# A minibinder against a GIY-YIG domain protein

The starting design was a helical minibinder of 87 residues, set against strands, helices and loops of a GIY-YIG domain-containing protein from Eubacteriales. None of these binders was made or assayed, so all structures and binding effects are predictions.

Target sequence: MKNYTYMVECSDGSLYTGWTNDIQKRMKAHNQGKGAKYTKSRLPVKLVYAEEHKTRQEAMQREYAIKQLTRVEKLKLISDLKERIHNDEVAGTSCHNK

Starting binder: GEKEIKKELMKMINDKFDELEAKAEKNGKYAASEDYYLSFYELVNTKEFKEVASKDKEAKKLRQKAVDSEGMETLATAATQFIMYLQ

Predicted structure:
Amino acid sequence: MKNYTYMVECSDGSLYTGWTNDIQKRMKAHNQGKGAKYTKSRLPVKLVYAEEHKTRQEAMQREYAIKQLTRVEKLKLISDLKERIHNDEVAGTSCHNK
Amino acid sequence: GEKEIKKELMKMINDKFDELEAKAEKNGKYAASEDYYLSFYELVNTKEFKEVASKDKEAKKLRQKAVDSEGMETLATAATQFIMYLQ
């Protein structure tokens, strides 16, 4: 539970995909201008998508796959994640930090 | 055999990544994807890695693609494709 593939929304509305072993430190670094070259000129960034993977290899492969998606397909992933979170809140599964 | 060579190459890659993570942790930091790709680039340029990779036709090709990469995006692609092959 230590490998994340993620997307951030940049200040210009564009999406940047990456992977990291520490998503909180990575988001902090992005917004401090110490992240990727792409995001440094497009601050602030907002985390809009994340997937946890058991292995580095899985996270790398997923990053590769997501980077090949169209913008519409990336937005579909983001909207599907938002729907899962909303459904969990409606079903009364909120409040636990697991 | 080919299966044994793939396992050896994957072990070399994982050992390199473990070293990267250990150094980052020691300094109170983290590893970003670019750090992993640059560590992979360093590894594939060693004589030891080249020798093992040369024993498998596809690994040899994928290693050369990584060595010849000319930017982070092409290196990341090469590293990912190499690791996908070794699984």

The binder's first helix gathered N14, F17, D18 and E21 around target R56. The following loop lay along target T20, N21, K25 and R26, while helix 2 met target Y16, W19 and E63. Helix 5 rested against the target helix bearing Q57, M60, Q61 and Y64.

## Helices 1 and 2

The first variant, E21Y, outperformed the starting design in silico and became the running best. It gave up a salt bridge from helix 1 to target R56 and laid a tyrosine against target M1 and N21. That new packing may have repaid the lost charge pair, especially as binder D18 also served the arginine.

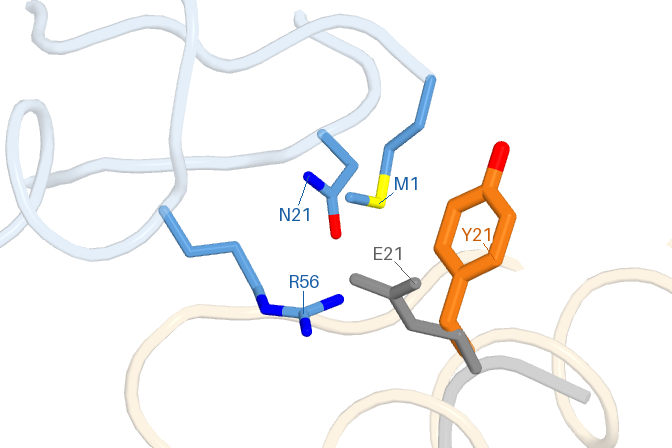
E21Y is shown with the old side chain in gray, the new one in orange, and target M1, N21 and R56 in blue. These views use one predicted model apiece and draw its polar contacts as dashes; the text follows the consensus of the predictions, so the two can differ.

With S33I, in helix 2, predicted binding was much weaker. The serine had rested against target W19 and shared a backbone hydrogen bond with it, whereas the mutant could not be placed reliably. A branched side chain may be too bulky where the two backbones approach so closely.

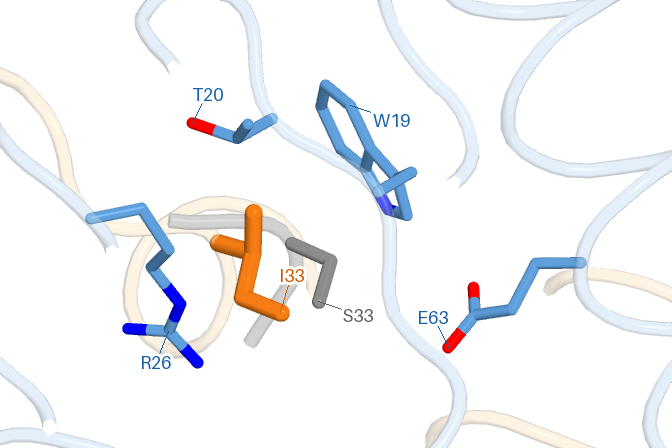
S33I is shown with target W19, T20, R26 and E63.

## Helix 5 and target Y64

T80V underperformed the running best by a wide margin in silico. Valine kept the threonine's contacts with target Q61 and Y64 and added M60. The two side chains are similar in shape, so the hydroxyl may suit these partly polar neighbours better than a methyl group.

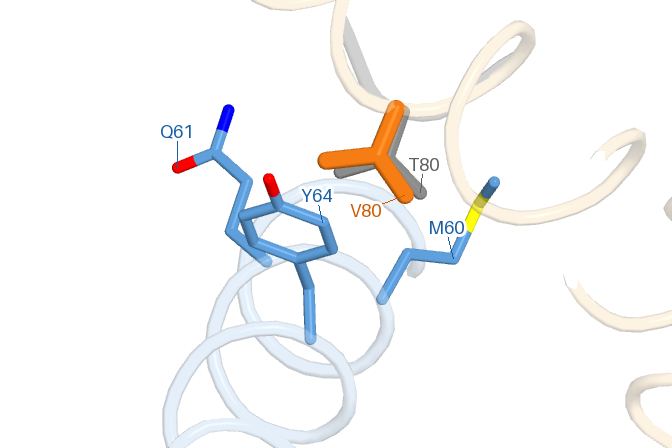
T80V is shown with target M60, Q61 and Y64.

One turn away, T77I weakened predicted binding. Both residues leaned on target Y64, and although binder Y36 lost touch with target N21, the contacts offered no clear explanation.

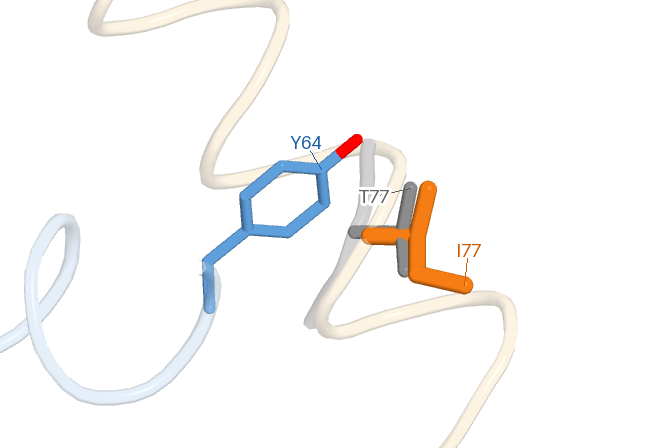
T77I is shown beside target Y64.

## The loop and its flanking helices

Predicted binding was far weaker with A31E. The loop alanine had grazed target T20 and N21, and with glutamate no dependable bound arrangement emerged. A long, charged side chain may have been hard to accommodate there.

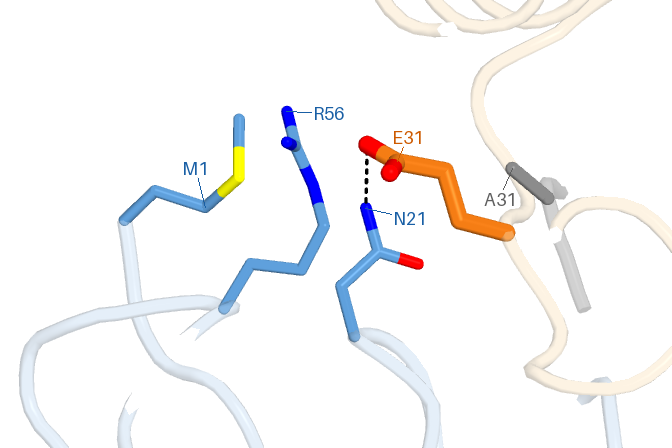
A31E is shown with target M1, N21 and R56.

Y21W+Y30W underperformed severely in silico. Binder Y21 had lain against target M1 and N21, and binder Y30 against target K25, R26 and A29. With two tryptophans the binder's position became uncertain, perhaps through crowding, though neither mutation could be blamed individually.

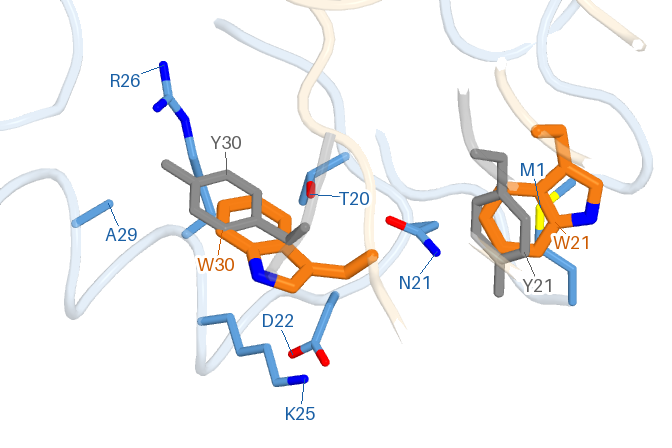
Y21W+Y30W is shown with target residues including M1, N21, K25, R26 and A29.

Y30N strengthened predicted binding and was carried forward. Asparagine stayed against target K25 and R26, lost A29, and exchanged the tyrosine's hydrogen bond to R26 for one to target T20. A compact amide, able to donate and accept hydrogen bonds, plausibly fitted this polar patch better than a ring.

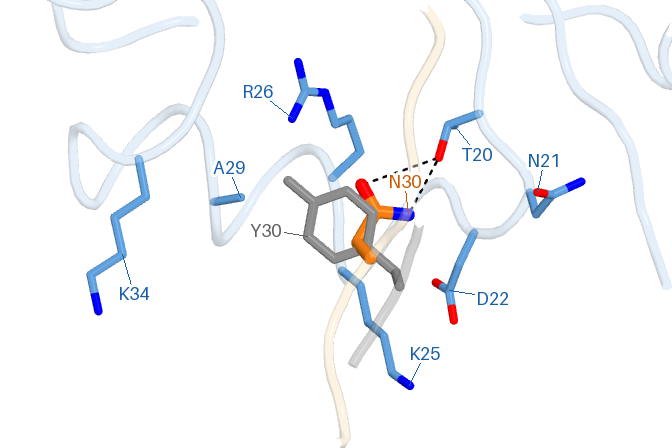
Y30N is shown with target residues including T20, K25, R26 and A29.

E34D, in helix 2, underperformed the new running best in silico. Glutamate had formed a hydrogen bond to target Y16 and a salt bridge to target R26, while aspartate only brushed target Y16 and A36. Since the charge was unchanged, shorter reach was the likely cause.

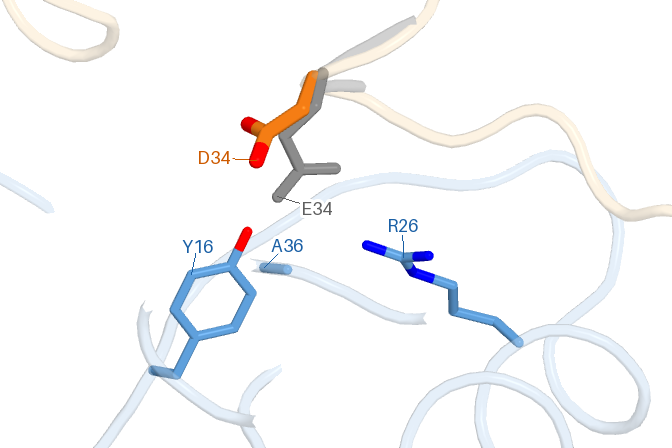
E34D is shown with target Y16, R26 and A36.

## Around target R56 and W19

With Y21E+I83V, predicted binding was stronger, and this variant became the running best. The restored glutamate recovered its salt bridge to target R56, and the smaller valine in helix 5 kept its hold on target Q57 and M60. Binder M10, N14 and N30 gained contacts, while S33 lost its backbone bonding to target W19. Neither mutation could take sole credit, particularly as tyrosine had earlier been preferred at position 21.

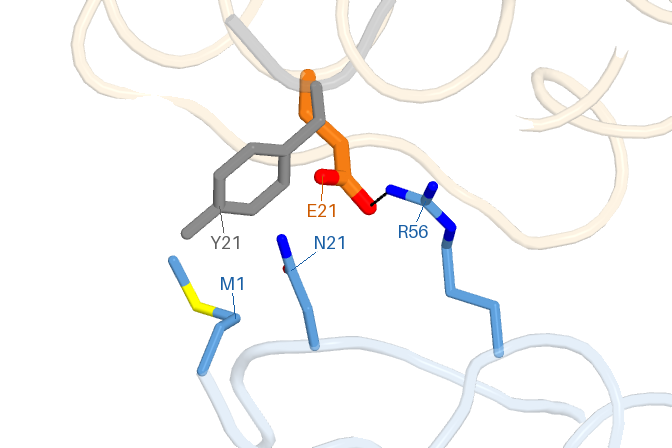
Y21E is shown with target M1, N21 and R56.

D18W+G28Q made predicted binding much weaker. Binder D18 had formed a salt bridge with target R56, and loop residue G28 had skimmed target K25. The variant found no convincing placement, which could reflect the lost charge, the added bulk or a less flexible loop.

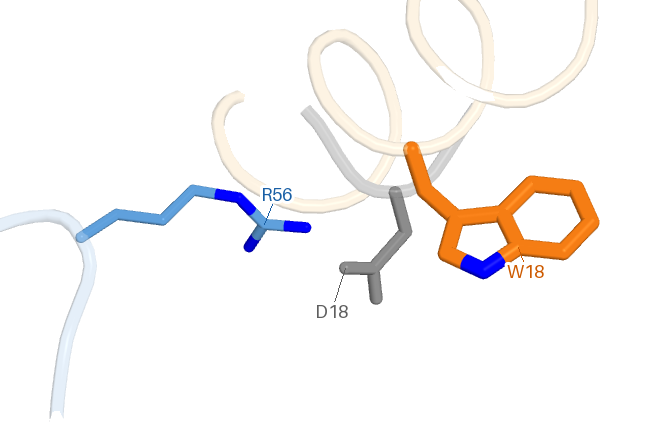
D18W is shown beside target R56.

In helix 2, Y36F underperformed heavily in silico. The ring remained against target W19 and also met R56, but binder N30 lost hydrogen bonds to target N21, D22 and R26. Removing the hydroxyl may therefore have shifted the neighbouring loop.

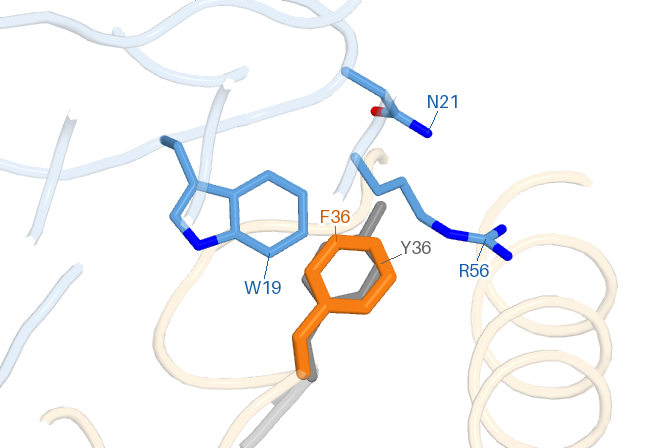
Y36F is shown with target W19, N21 and R56.

Predicted binding was also far weaker for A31F+Y36D. This put a large ring where alanine had lightly met target T20 and R26, and a charge where tyrosine had covered target W19. Either could have caused the poorly defined complex that resulted.

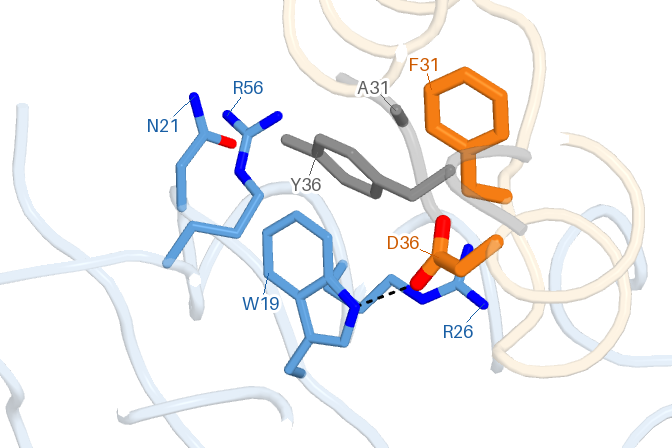
A31F+Y36D is shown with target W19, N21, R26 and R56.

## Edges of the interface

K29I+E34D greatly underperformed the running best in silico. Loop position 29 lost its faint contact with target K25, and aspartate again failed to hydrogen-bond to target Y16. This agreed with the earlier E34D result, although the share due to K29I remained unknown.

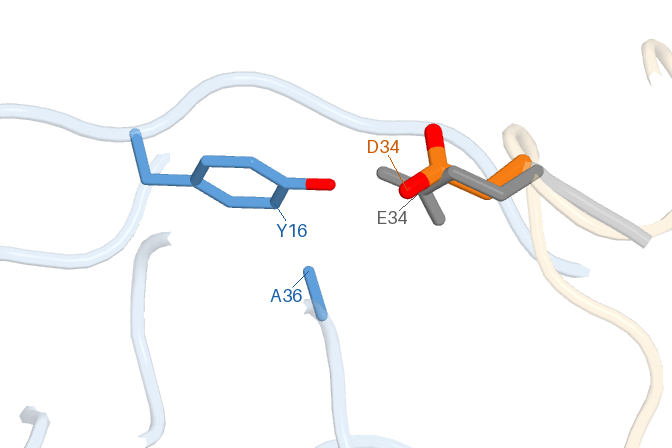
E34D is shown with target Y16 and A36.

E21P+Q87M gave much weaker predicted binding. Proline touched target M1 in place of the salt bridge to R56, and the terminal methionine settled against target Q57, which glutamine had only grazed. Binder N30 also lost hydrogen bonds. Proline may have distorted helix 1, but its effect was not isolated.

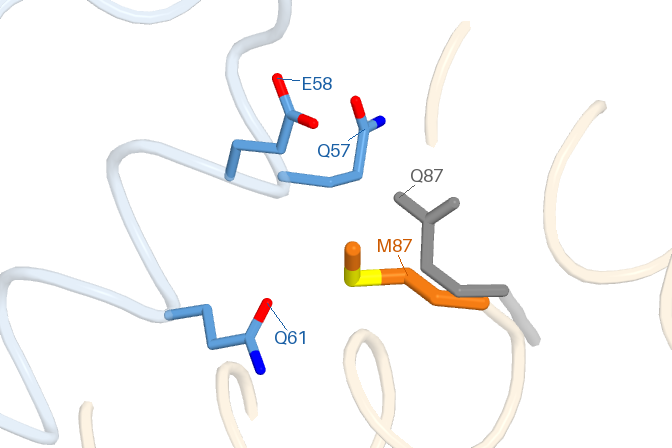
Q87M is shown with target Q57, E58 and Q61.

## Helix 1 and the adjoining loop

F17Y underperformed by a large margin in silico. Either ring lay against target R56, but with tyrosine, binder N30 lost hydrogen bonds to target N21, D22 and R26, while S33 gained one to target W19. The extra hydroxyl may have changed how the whole binder sat.

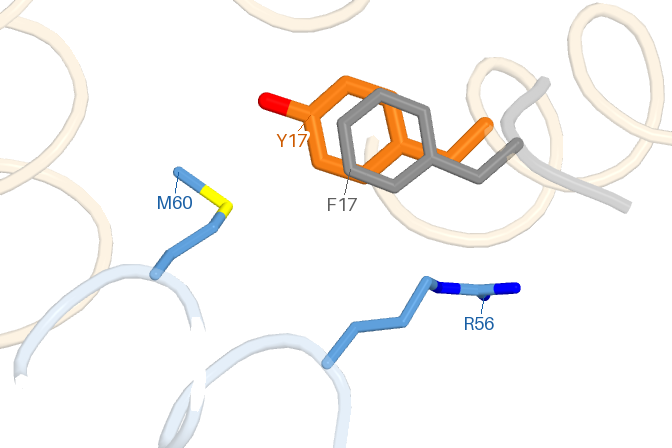
F17Y is shown with target R56 and M60.

N14D left predicted binding essentially unchanged and was not kept. The asparagine's side-chain hydrogen bonds to target R56 and Q57 gave way to a salt bridge with R56, apparently an even exchange.

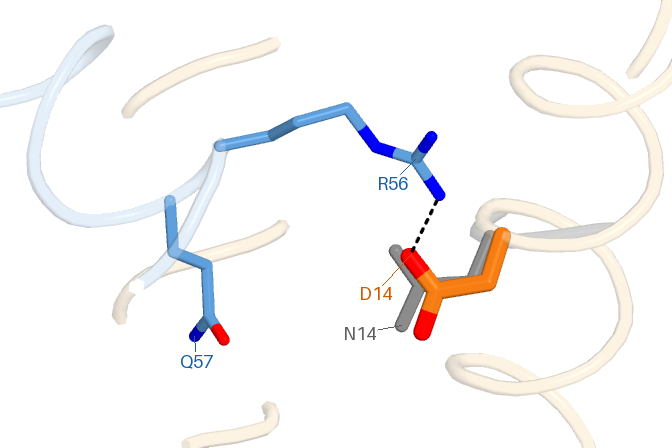
N14D is shown with target R56 and Q57.

For N14W+D18T, predicted binding was far weaker. Tryptophan lay against target R56 and Q57 without the asparagine's hydrogen bonds, and threonine offered R56 a hydrogen bond in place of a salt bridge. Together they probably left the arginine with poorer polar partners.

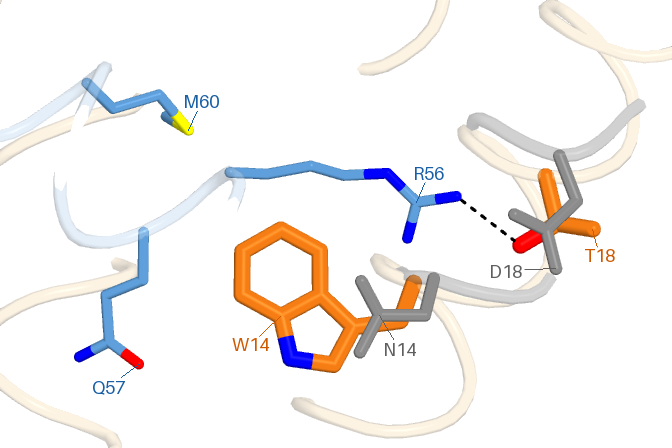
N14W+D18T is shown with target R56, Q57 and M60.

In the loop, A31P+A32G outperformed the running best in silico and was kept. Contacts stayed light: position 31 added target N21 to T20 and R26, and position 32 stayed near target R26 while trading G35 for W19. These changes explained little, though a rigid proline beside a flexible glycine may have favored a suitable turn.

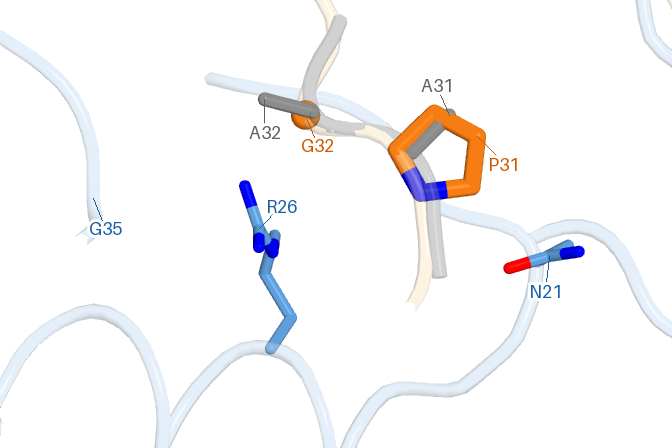
A31P+A32G is shown with target N21, R26 and G35.

## The interface as a whole

The best design overall carried Y30N+A31P+A32G+I83V, with position 21 back at glutamate. Its predicted binding was much stronger than that of the start, and its interface was modelled with confidence.

Final binder: GEKEIKKELMKMINDKFDELEAKAEKNGKNPGSEDYYLSFYELVNTKEFKEVASKDKEAKKLRQKAVDSEGMETLATAATQFVMYLQ

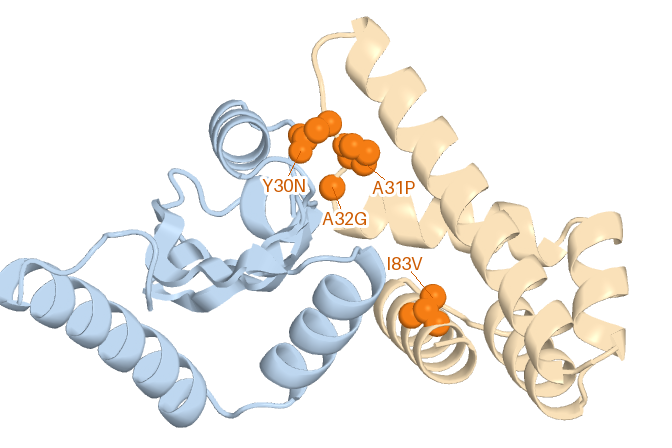
The final complex is shown with the target in pale blue, the binder in pale orange and the side chains that differ from the start as orange spheres.

The predictions favored a binder that surrounded target R56 with phenylalanine at 17, an acid at 18 and asparagine or aspartate at 14. Position 21 accepted glutamate or tyrosine, depending on context. In the loop they favored a small hydrogen-bonding amide at 30, followed by proline and glycine. Helix 2 did best with serine at 33 and tyrosine at 36 against target W19, and a glutamate at 34 long enough to reach target Y16. Binder Y37, never varied, bonded to target W19 and E63. Helix 5 did best with threonines at 77 and 80 beside target Y64, and accommodated valine at 83.

The predictions argued against large side chains at 31 or 33, a shorter acid at 34 and nonpolar replacements for those threonines. Even a single hydroxyl, added at 17 or removed at 36, made predicted binding much weaker.